# Minibinder substitutions against a TetR/AcrR family regulator

The target was a TetR/AcrR family transcriptional regulator from Alphaproteobacteria.

Target sequence: MSDSLSAEPDETQPLPQAQRRERTVQKLCEATMELMLEQGFSRVTTPLVAKRAGVSRGALTHYFASREELIVYAIDDHLRRVNQRLFAFAEQIPKGGEGASEIVDYLWETMSNGLFYMTMEFLPEARINERFHEALIPVVKEFHRGLDAIWSAFAEGHGLECQRTAMLLNMTMCLIRGMIAQTITRDDPAYFREMLEEWKVALPHLLHDFEKKNGAH

Starting binder sequence: MSFTKEQAKIFLKELEKLVKENGIKNNSDIEKMEKRAEKKAEKLAKEYGVEDVDELVAFLAEGFLDLYIKR

Backbone model:
Amino acid sequence: MSDSLSAEPDETQPLPQAQRRERTVQKLCEATMELMLEQGFSRVTTPLVAKRAGVSRGALTHYFASREELIVYAIDDHLRRVNQRLFAFAEQIPKGGEGASEIVDYLWETMSNGLFYMTMEFLPEARINERFHEALIPVVKEFHRGLDAIWSAFAEGHGLECQRTAMLLNMTMCLIRGMIAQTITRDDPAYFREMLEEWKVALPHLLHDFEKKNGAH
Amino acid sequence: MSFTKEQAKIFLKELEKLVKENGIKNNSDIEKMEKRAEKKAEKLAKEYGVEDVDELVAFLAEGFLDLYIKR
Repeated sequence: MSDSLSAEPDETQPLPQAQRRERTVQKLCEATMELMLEQGFSRVTTPLVAKRAGVSRGALTHYFASREELIVYAIDDHLRRVNQRLFAFAEQIPKGGEGASEIVDYLWETMSNGLFYMTMEFLPEARINERFHEALIPVVKEFHRGLDAIWSAFAEGHGLECQRTAMLLNMTMCLIRGMIAQTITRDDPAYFREMLEEWKVALPHLLHDFEKKNGAH
Repeated sequence: MSFTKEQAKIFLKELEKLVKENGIKNNSDIEKMEKRAEKKAEKLAKEYGVEDVDELVAFLAEGFLDLYIKR
């Protein structure tokens, strides 16, 4: 009898069931990614994730039937959040401007602060574990579809050709991956900053020279 | 925390026996062993009166990883 009216505005009331599920799943995803980055892929197990998340084993098994299901879901959740943040960042860049330098810096920060190292934990496993590989494929495909859509929207808002812009910005992500990989064995931050600045100079020319071609032979 | 250091030594010995008795030959065996270690922790918690069962389960899961997974 005391149903919906007790779910009202008081901040001390319990969250609705859908929000409690979402919060619990978020805690599990965050714990999974933290453990993966801190201790490596092989040490991500459901009991350790539950402990890290402050969630009971029963609550974890209610949402996830296996270690693999939890890990794939957490990777998917993380990659969707990366795309959401990238989209929000790209929308803040003033339309009509180039935005290339700002995007390069954002991608460097994002990949240096976690995304690159996360992929270094799960990609080697995907190479040798067929079951994990098959489960991961749709997750990665959706991530790349999201990136392409973000780049296309950015290109339209900035007067750039969509397909070429997406290709060059994806190439920028590949370049940044290579640079970060090198930082593992080369402690020279100024060198990598200089490399990024050289790319920031080059990228606008690549984006605009092709887009502004006047049909010249 | 919810069990003594002396109890922890006993629990790790029980884990070692469990792993030795069942063996590990492939990734499927590792997953099965993780499940066995979980069930063993539940039994030990009941036997020794460990209040925080989830803590003991996590303790043996970490012990298993330390024994057989080096990353």

All structures and effects on binding described here were computed by a prediction model, not measured in a laboratory.

Trial 1. Ala58Val was made in helix 3 of the starting binder, which served as the first template. The alanine had rested against target Lys51. The variant ranked better and became the template. Valine reached both Lys51 and target Pro47, probably because its extra methyl groups filled space between them. Binder Glu34 also gained a hydrogen bond to the backbone of target Thr46.

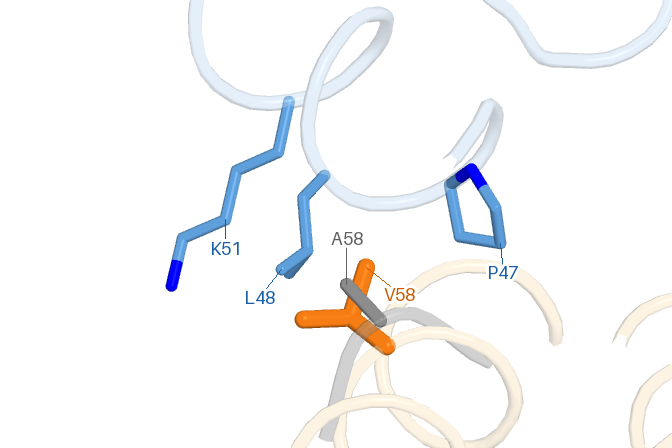
Ala58Val near target Pro47, Leu48 and Lys51, with the old side chain gray, the new one orange and target residues blue. These views use one predicted model apiece and draw its polar contacts as dashes; only those that persist from model to model count as bonds in the text.

Trial 2. Glu38Ile replaced a helix 2 glutamate that had packed against target Arg57 and formed a salt bridge with it. This ranked better and was carried forward. Isoleucine lay against target Pro47 instead, while binder Asn27 gained contacts with target Phe41, Ser42 and Arg67. The nonpolar contact and the improved seating of helix 2 may together have outweighed the lost charge pair.

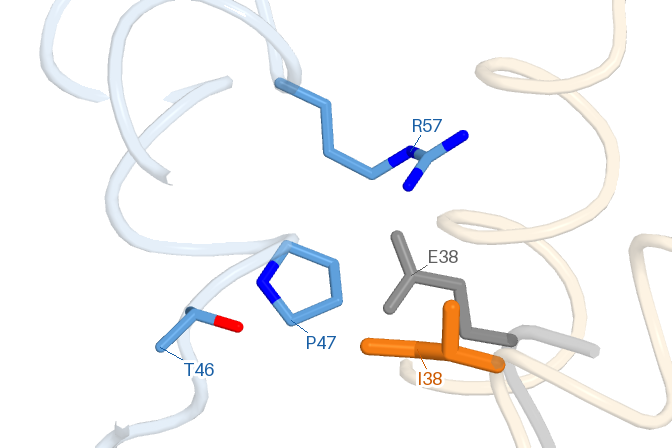
Glu38Ile with target Thr46, Pro47 and Arg57.

Trial 3. Glu62Asp shortened a helix 3 side chain that had touched target Leu48 and paired with target Lys51. The design ranked far worse, and the template stayed. Aspartate only grazed target Arg43 and Leu48, and binder Asn27 lost its new contacts. With the charge unchanged, the likely problem was too little reach to cover Leu48.

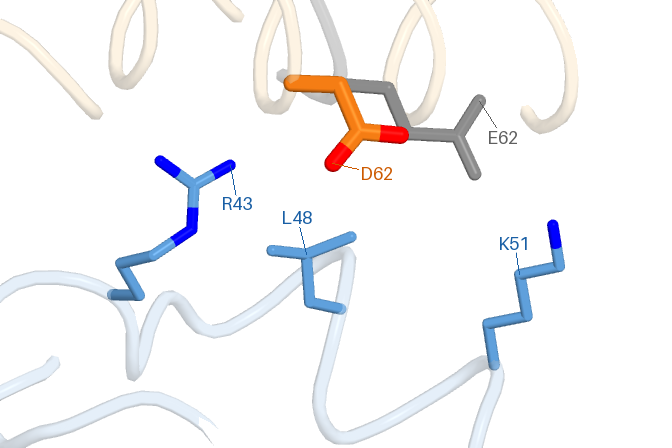
Glu62Asp with target Arg43, Leu48 and Lys51.

Trial 4. Ile69Leu and Lys70Arg altered the binder's C-terminal loop. Ile69 had contacted target Ser42 and Arg43, with a backbone hydrogen bond to the latter, while Lys70 had just brushed Arg43. The pair ranked far worse and was dropped. Leucine kept only the packing on Arg43, and the new arginine found no lasting partner. The loop may have sat less snugly, though either substitution could have been responsible.

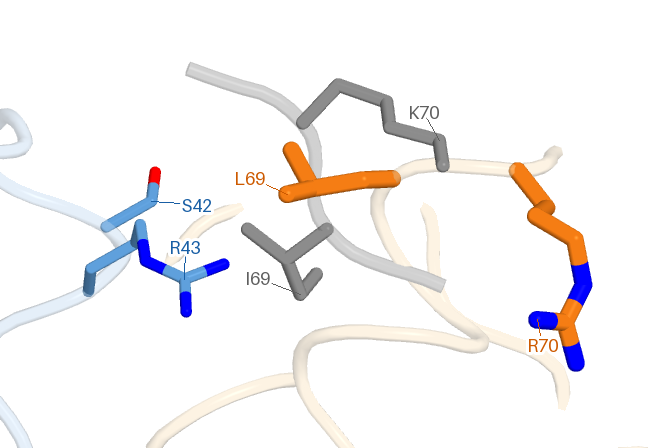
Ile69Leu and Lys70Arg beside target Ser42 and Arg43.

Trial 5. Glu34Leu changed a helix 2 residue that had touched target Thr45, Thr46, Pro47 and Arg67 and hydrogen-bonded to Thr46, including its backbone. It ranked far worse than the template. Leucine contacted only Thr45, and binder Asn27 lost its hold on target Phe41 and Ser42. A hydrocarbon side chain cannot accept hydrogen bonds, so the substitution probably removed a polar anchor.

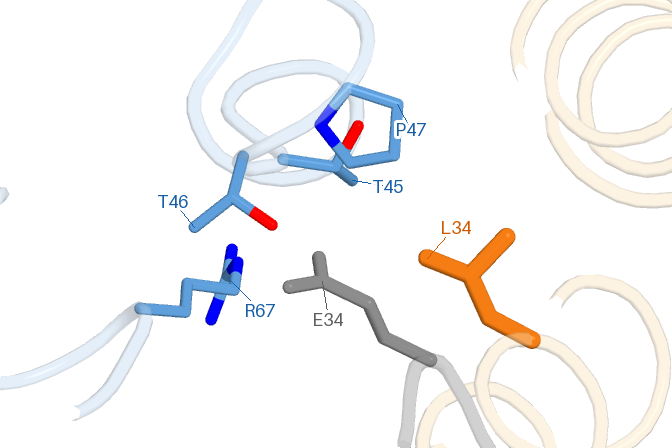
Glu34Leu among target Thr45, Thr46, Pro47 and Arg67.

Trial 6. Glu42Gln removed the charge from a helix 2 residue that had formed a salt bridge with target Arg57. The ranking was about the same, so glutamate was retained. Glutamine made only glancing contact with Arg57, suggesting that this bridge added little to predicted binding.

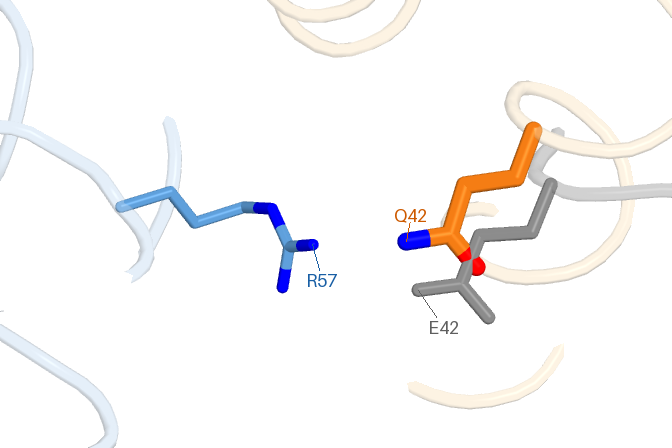
Glu42Gln beside target Arg57.

Trial 7. Ala61Val and Leu65Glu were combined in helix 3. Ala61 had touched target Pro47, and Leu65 had packed against target Arg43, Thr45 and Leu48, with a backbone hydrogen bond to Arg43. The result ranked far worse and was discarded. The binder could no longer be placed reliably on the target. A charge in place of leucine's nonpolar packing, or a branched residue at 61, may have disturbed the fit.

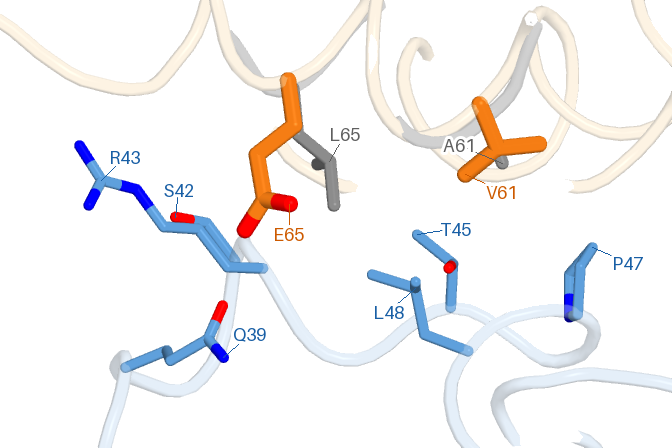
Ala61Val and Leu65Glu with target Gln39, Ser42, Arg43, Thr45, Pro47 and Leu48.

Trial 8. Asn27Ile replaced a helix 2 asparagine that had packed against target Phe41, Ser42 and Glu125 and hydrogen-bonded to Ser42, Arg67 and Glu125. This variant ranked far worse, leaving the template in place. Isoleucine touched only Ser42, and binder Glu31 lost a salt bridge to Arg67. The site appeared to need an amide's ability to both donate and accept hydrogen bonds.

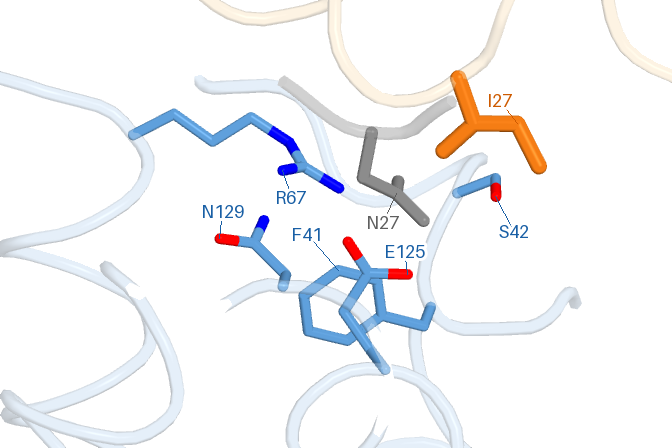
Asn27Ile with target Phe41, Ser42, Arg67, Glu125 and Asn129.

Trial 9. Leu65Trp was paired with Arg71Thr at the binder's C terminus. Leu65 had lain across target Arg43, Thr45 and Leu48, while Arg71 had touched target Gln39 and formed a salt bridge with target Glu121. Together they ranked far worse and were not kept. Tryptophan contacted only Arg43, threonine had no steady partner, and binder Asp66 lost its bridge to Arg43. Excess bulk at 65 and the loss of the terminal arginine were both plausible causes.

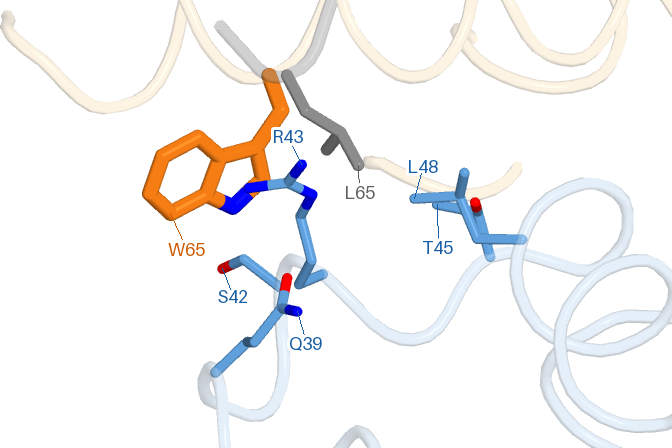
Leu65Trp with target Gln39, Ser42, Arg43, Thr45 and Leu48.

Trial 10. Ala37Ile and Ala61Met enlarged two alanines. Ala37, in helix 2, had made no steady target contact, and Ala61 had touched target Pro47. The combination ranked better and became the template. Methionine spanned target Thr45 and Pro47, whereas Ile37 stayed off the target. The added packing may have helped, but an effect of Ile37 within the binder could not be excluded.

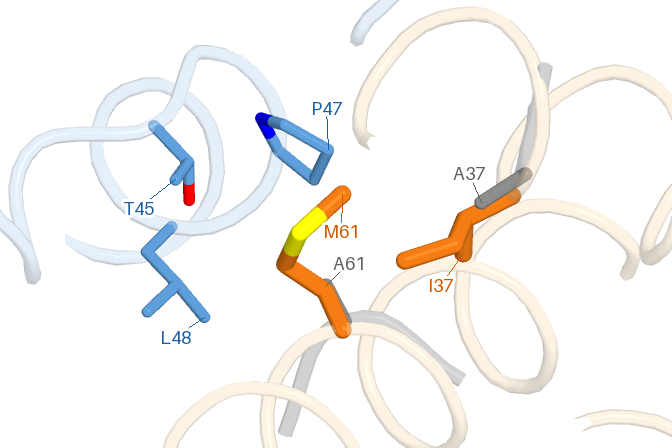
Ala37Ile and Ala61Met, shown with target Thr45, Pro47 and Leu48.

Trial 11. Met61Leu exchanged the methionine lying on target Thr45 and Pro47 for a branched residue. It ranked worse, and methionine stayed. Leucine kept both contacts and added target Leu48, but binder Leu65 lost Thr45, and binder Asn27 and Glu31 each lost an interaction. The less flexible side chain may have gained local contact at the expense of the overall fit.

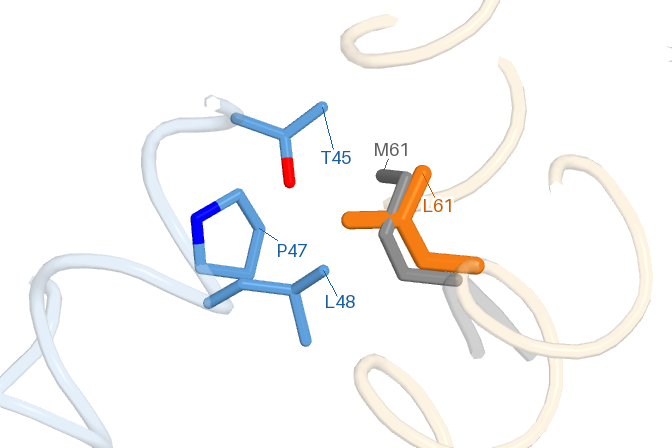
Met61Leu with target Thr45, Pro47 and Leu48.

Trial 12. Ile38Leu and Met61Tyr changed two residues that had both touched target Pro47, with Met61 also reaching target Thr45. The design ranked far worse and was set aside. Leu38 contacted target Arg57 instead, Tyr61 kept only Pro47, and binder Leu65 lost Thr45. Poorer coverage of Thr45 and Pro47 was a possible cause, though the two substitutions were not separated.

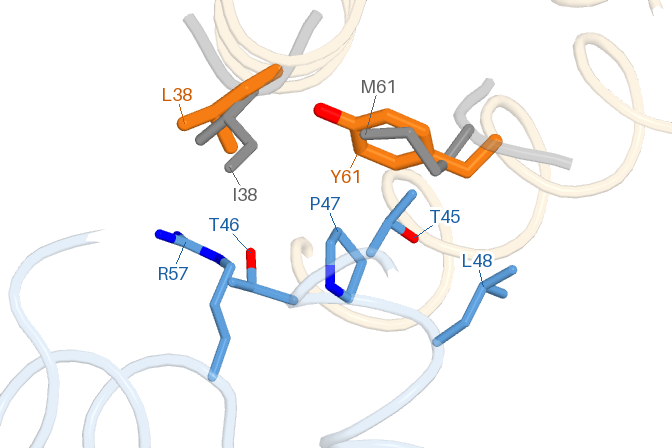
Ile38Leu and Met61Tyr with target Thr45, Thr46, Pro47, Leu48 and Arg57.

Trial 13. Asn22Tyr changed a loop residue with no steady target contact, and Ile38Asp replaced the isoleucine on target Pro47. This pair ranked about level with the template, which was kept. Tyr22 remained off the target. Asp38 formed a salt bridge with target Arg57, and binder Asp54 and Val57 gained contacts with that arginine. These gains may have offset the lost packing, suggesting that position 38 did not have to be nonpolar.

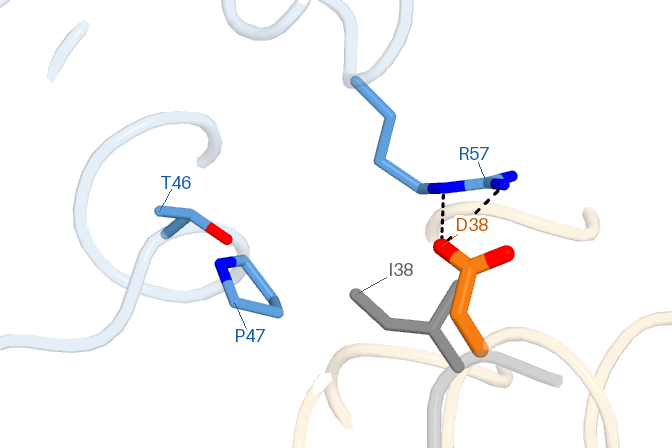
Ile38Asp with target Thr46, Pro47 and Arg57.

Trial 14. Leu65Tyr, made alone, replaced the leucine then packed against target Arg43 and Thr45. It ranked far worse and was not adopted. The prediction gave no dependable binding arrangement. As with the earlier tryptophan, an aromatic ring was probably too bulky for this site.

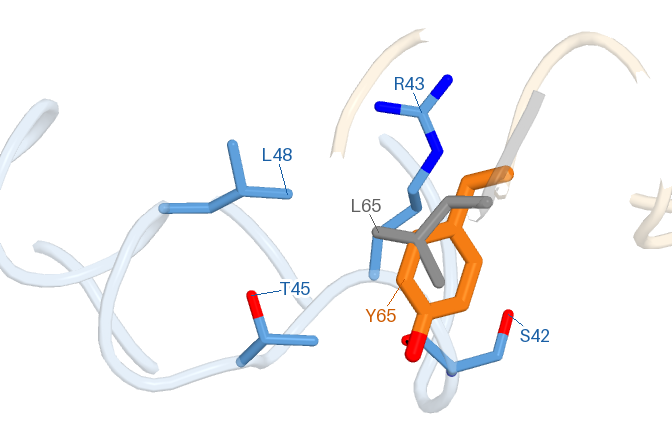
Leu65Tyr with target Ser42, Arg43, Thr45 and Leu48.

Trial 15. Ser28Glu and Glu31Ser were made together in helix 2. Ser28 had lacked a steady partner. Glu31 had packed against target Arg67, formed a salt bridge with it, and hydrogen-bonded to the backbone of Arg67 and target Glu68. The variant ranked better and took over as the template. Glu28 touched target Asn129, Ser31 hydrogen-bonded to Arg67, and the backbone of binder Asn27 gained a hydrogen bond to Arg67. The smaller serine may have let the helix settle closer, but neither substitution was tested alone.

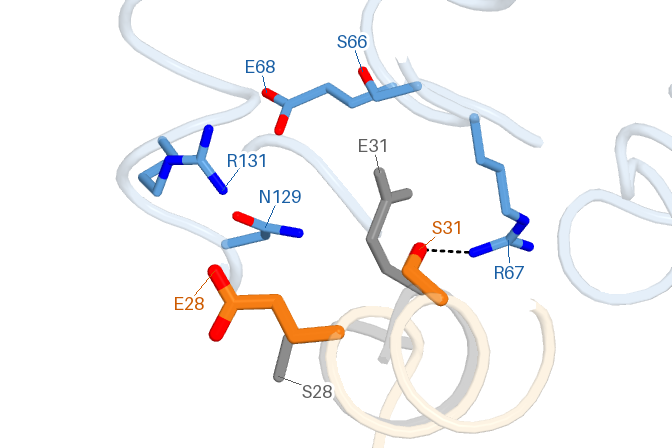
Ser28Glu and Glu31Ser with target Ser66, Arg67, Glu68, Asn129 and Arg131.

Trial 16. Ser31Asp and Leu65Glu introduced two acids. Ser31 had hydrogen-bonded to target Arg67, and Leu65 had covered target Arg43, Thr45 and Leu48. The outcome ranked worse, so neither was kept. Asp31 formed a salt bridge with Arg67, and Glu65 contacted Arg43 and Leu48 but not Thr45. Binder Val58 lost target Pro47, and binder Asp66 lost its bridge to Arg43. Those losses may have outweighed the gains, though the cost could not be assigned to either acid.

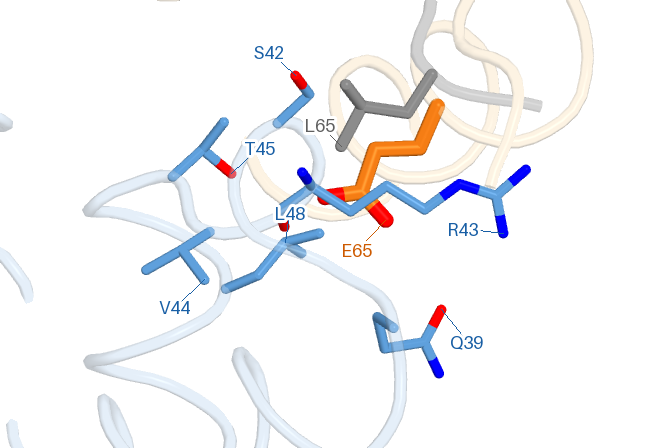
Leu65Glu with target Gln39, Ser42, Arg43, Val44, Thr45 and Leu48.

Trial 17. Glu28Asp shortened the residue touching target Asn129, and Met61His replaced the one on target Thr45 and Pro47. The template stayed, because the pair ranked worse. Asp28 hydrogen-bonded to Asn129 and paired with target Arg131, but lay near the like charge of target Glu125. His61 kept both contacts and added a hydrogen bond to Thr45, while binder Ile38 and Val58 lost Pro47. Repulsion or reduced packing on the proline could have cancelled the polar gains.

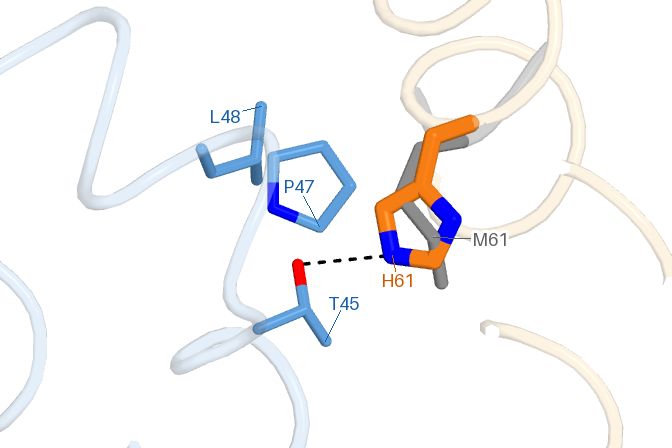
Met61His with target Thr45, Pro47 and Leu48.

Trial 18. Glu62Ile replaced the glutamate that had packed against target Leu48 and paired with target Lys51. There was no clear change in rank, and the template was retained. Isoleucine kept the Leu48 contact without the salt bridge, and binder Glu28 lost target Asn129. Taken with Glu62Asp, this suggested that covering Leu48 mattered more than charge.

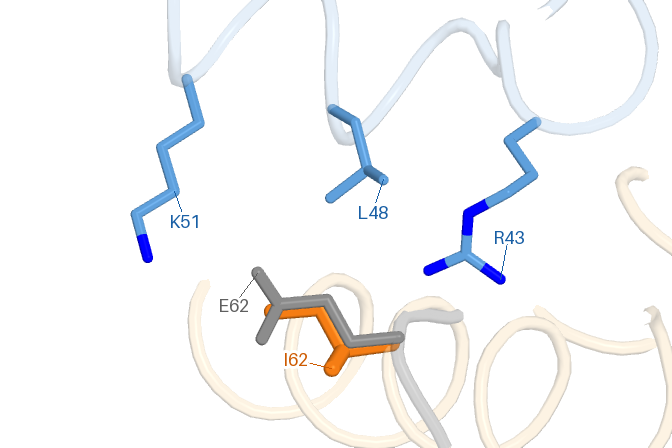
Glu62Ile with target Arg43, Leu48 and Lys51.

The best design was the template from trial 15, carrying Ser28Glu, Glu31Ser, Ala37Ile, Glu38Ile, Ala58Val and Ala61Met. It ranked far better than the starting binder, and its interface was predicted with confidence.

Final binder sequence: MSFTKEQAKIFLKELEKLVKENGIKNNEDISKMEKRIIKKAEKLAKEYGVEDVDELVVFLMEGFLDLYIKR

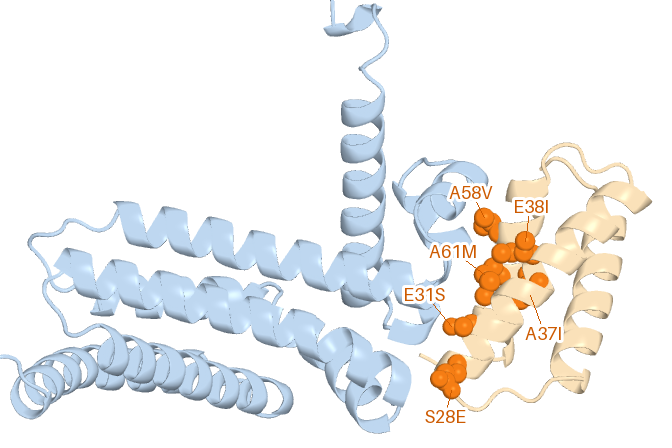
The final complex, with the target pale blue, the binder pale orange and side chains that differ from the start as orange spheres.

The predictions favored two polar anchors on binder helix 2: Asn27, hydrogen-bonded to target Ser42, Arg67 and Glu125, and Glu34, hydrogen-bonded to target Thr46. Making either one hydrophobic was heavily penalized. Serine at binder position 31 suited target Arg67, at least when accompanied by Glu28.

Across target Thr45, Pro47 and Leu48, the predictions favored closely fitting aliphatic packing: valine at binder position 58, flexible methionine at 61 and leucine at 65. Position 62 needed enough side chain to cover Leu48, which glutamate and isoleucine both supplied. Position 38 accommodated isoleucine against Pro47 or, alongside Asn22Tyr, aspartate against target Arg57.

The predictions argued against aspartate at 62, leucine at 61 and tyrosine at 65. Designs with tryptophan or glutamate at 65, other replacements for Met61, or an altered C-terminal loop also ranked worse, though always with a second substitution present. Salt bridges were a poor guide to predicted binding, since those from binder positions 31, 38, 42 and 62 could each be given up without a drop in rank.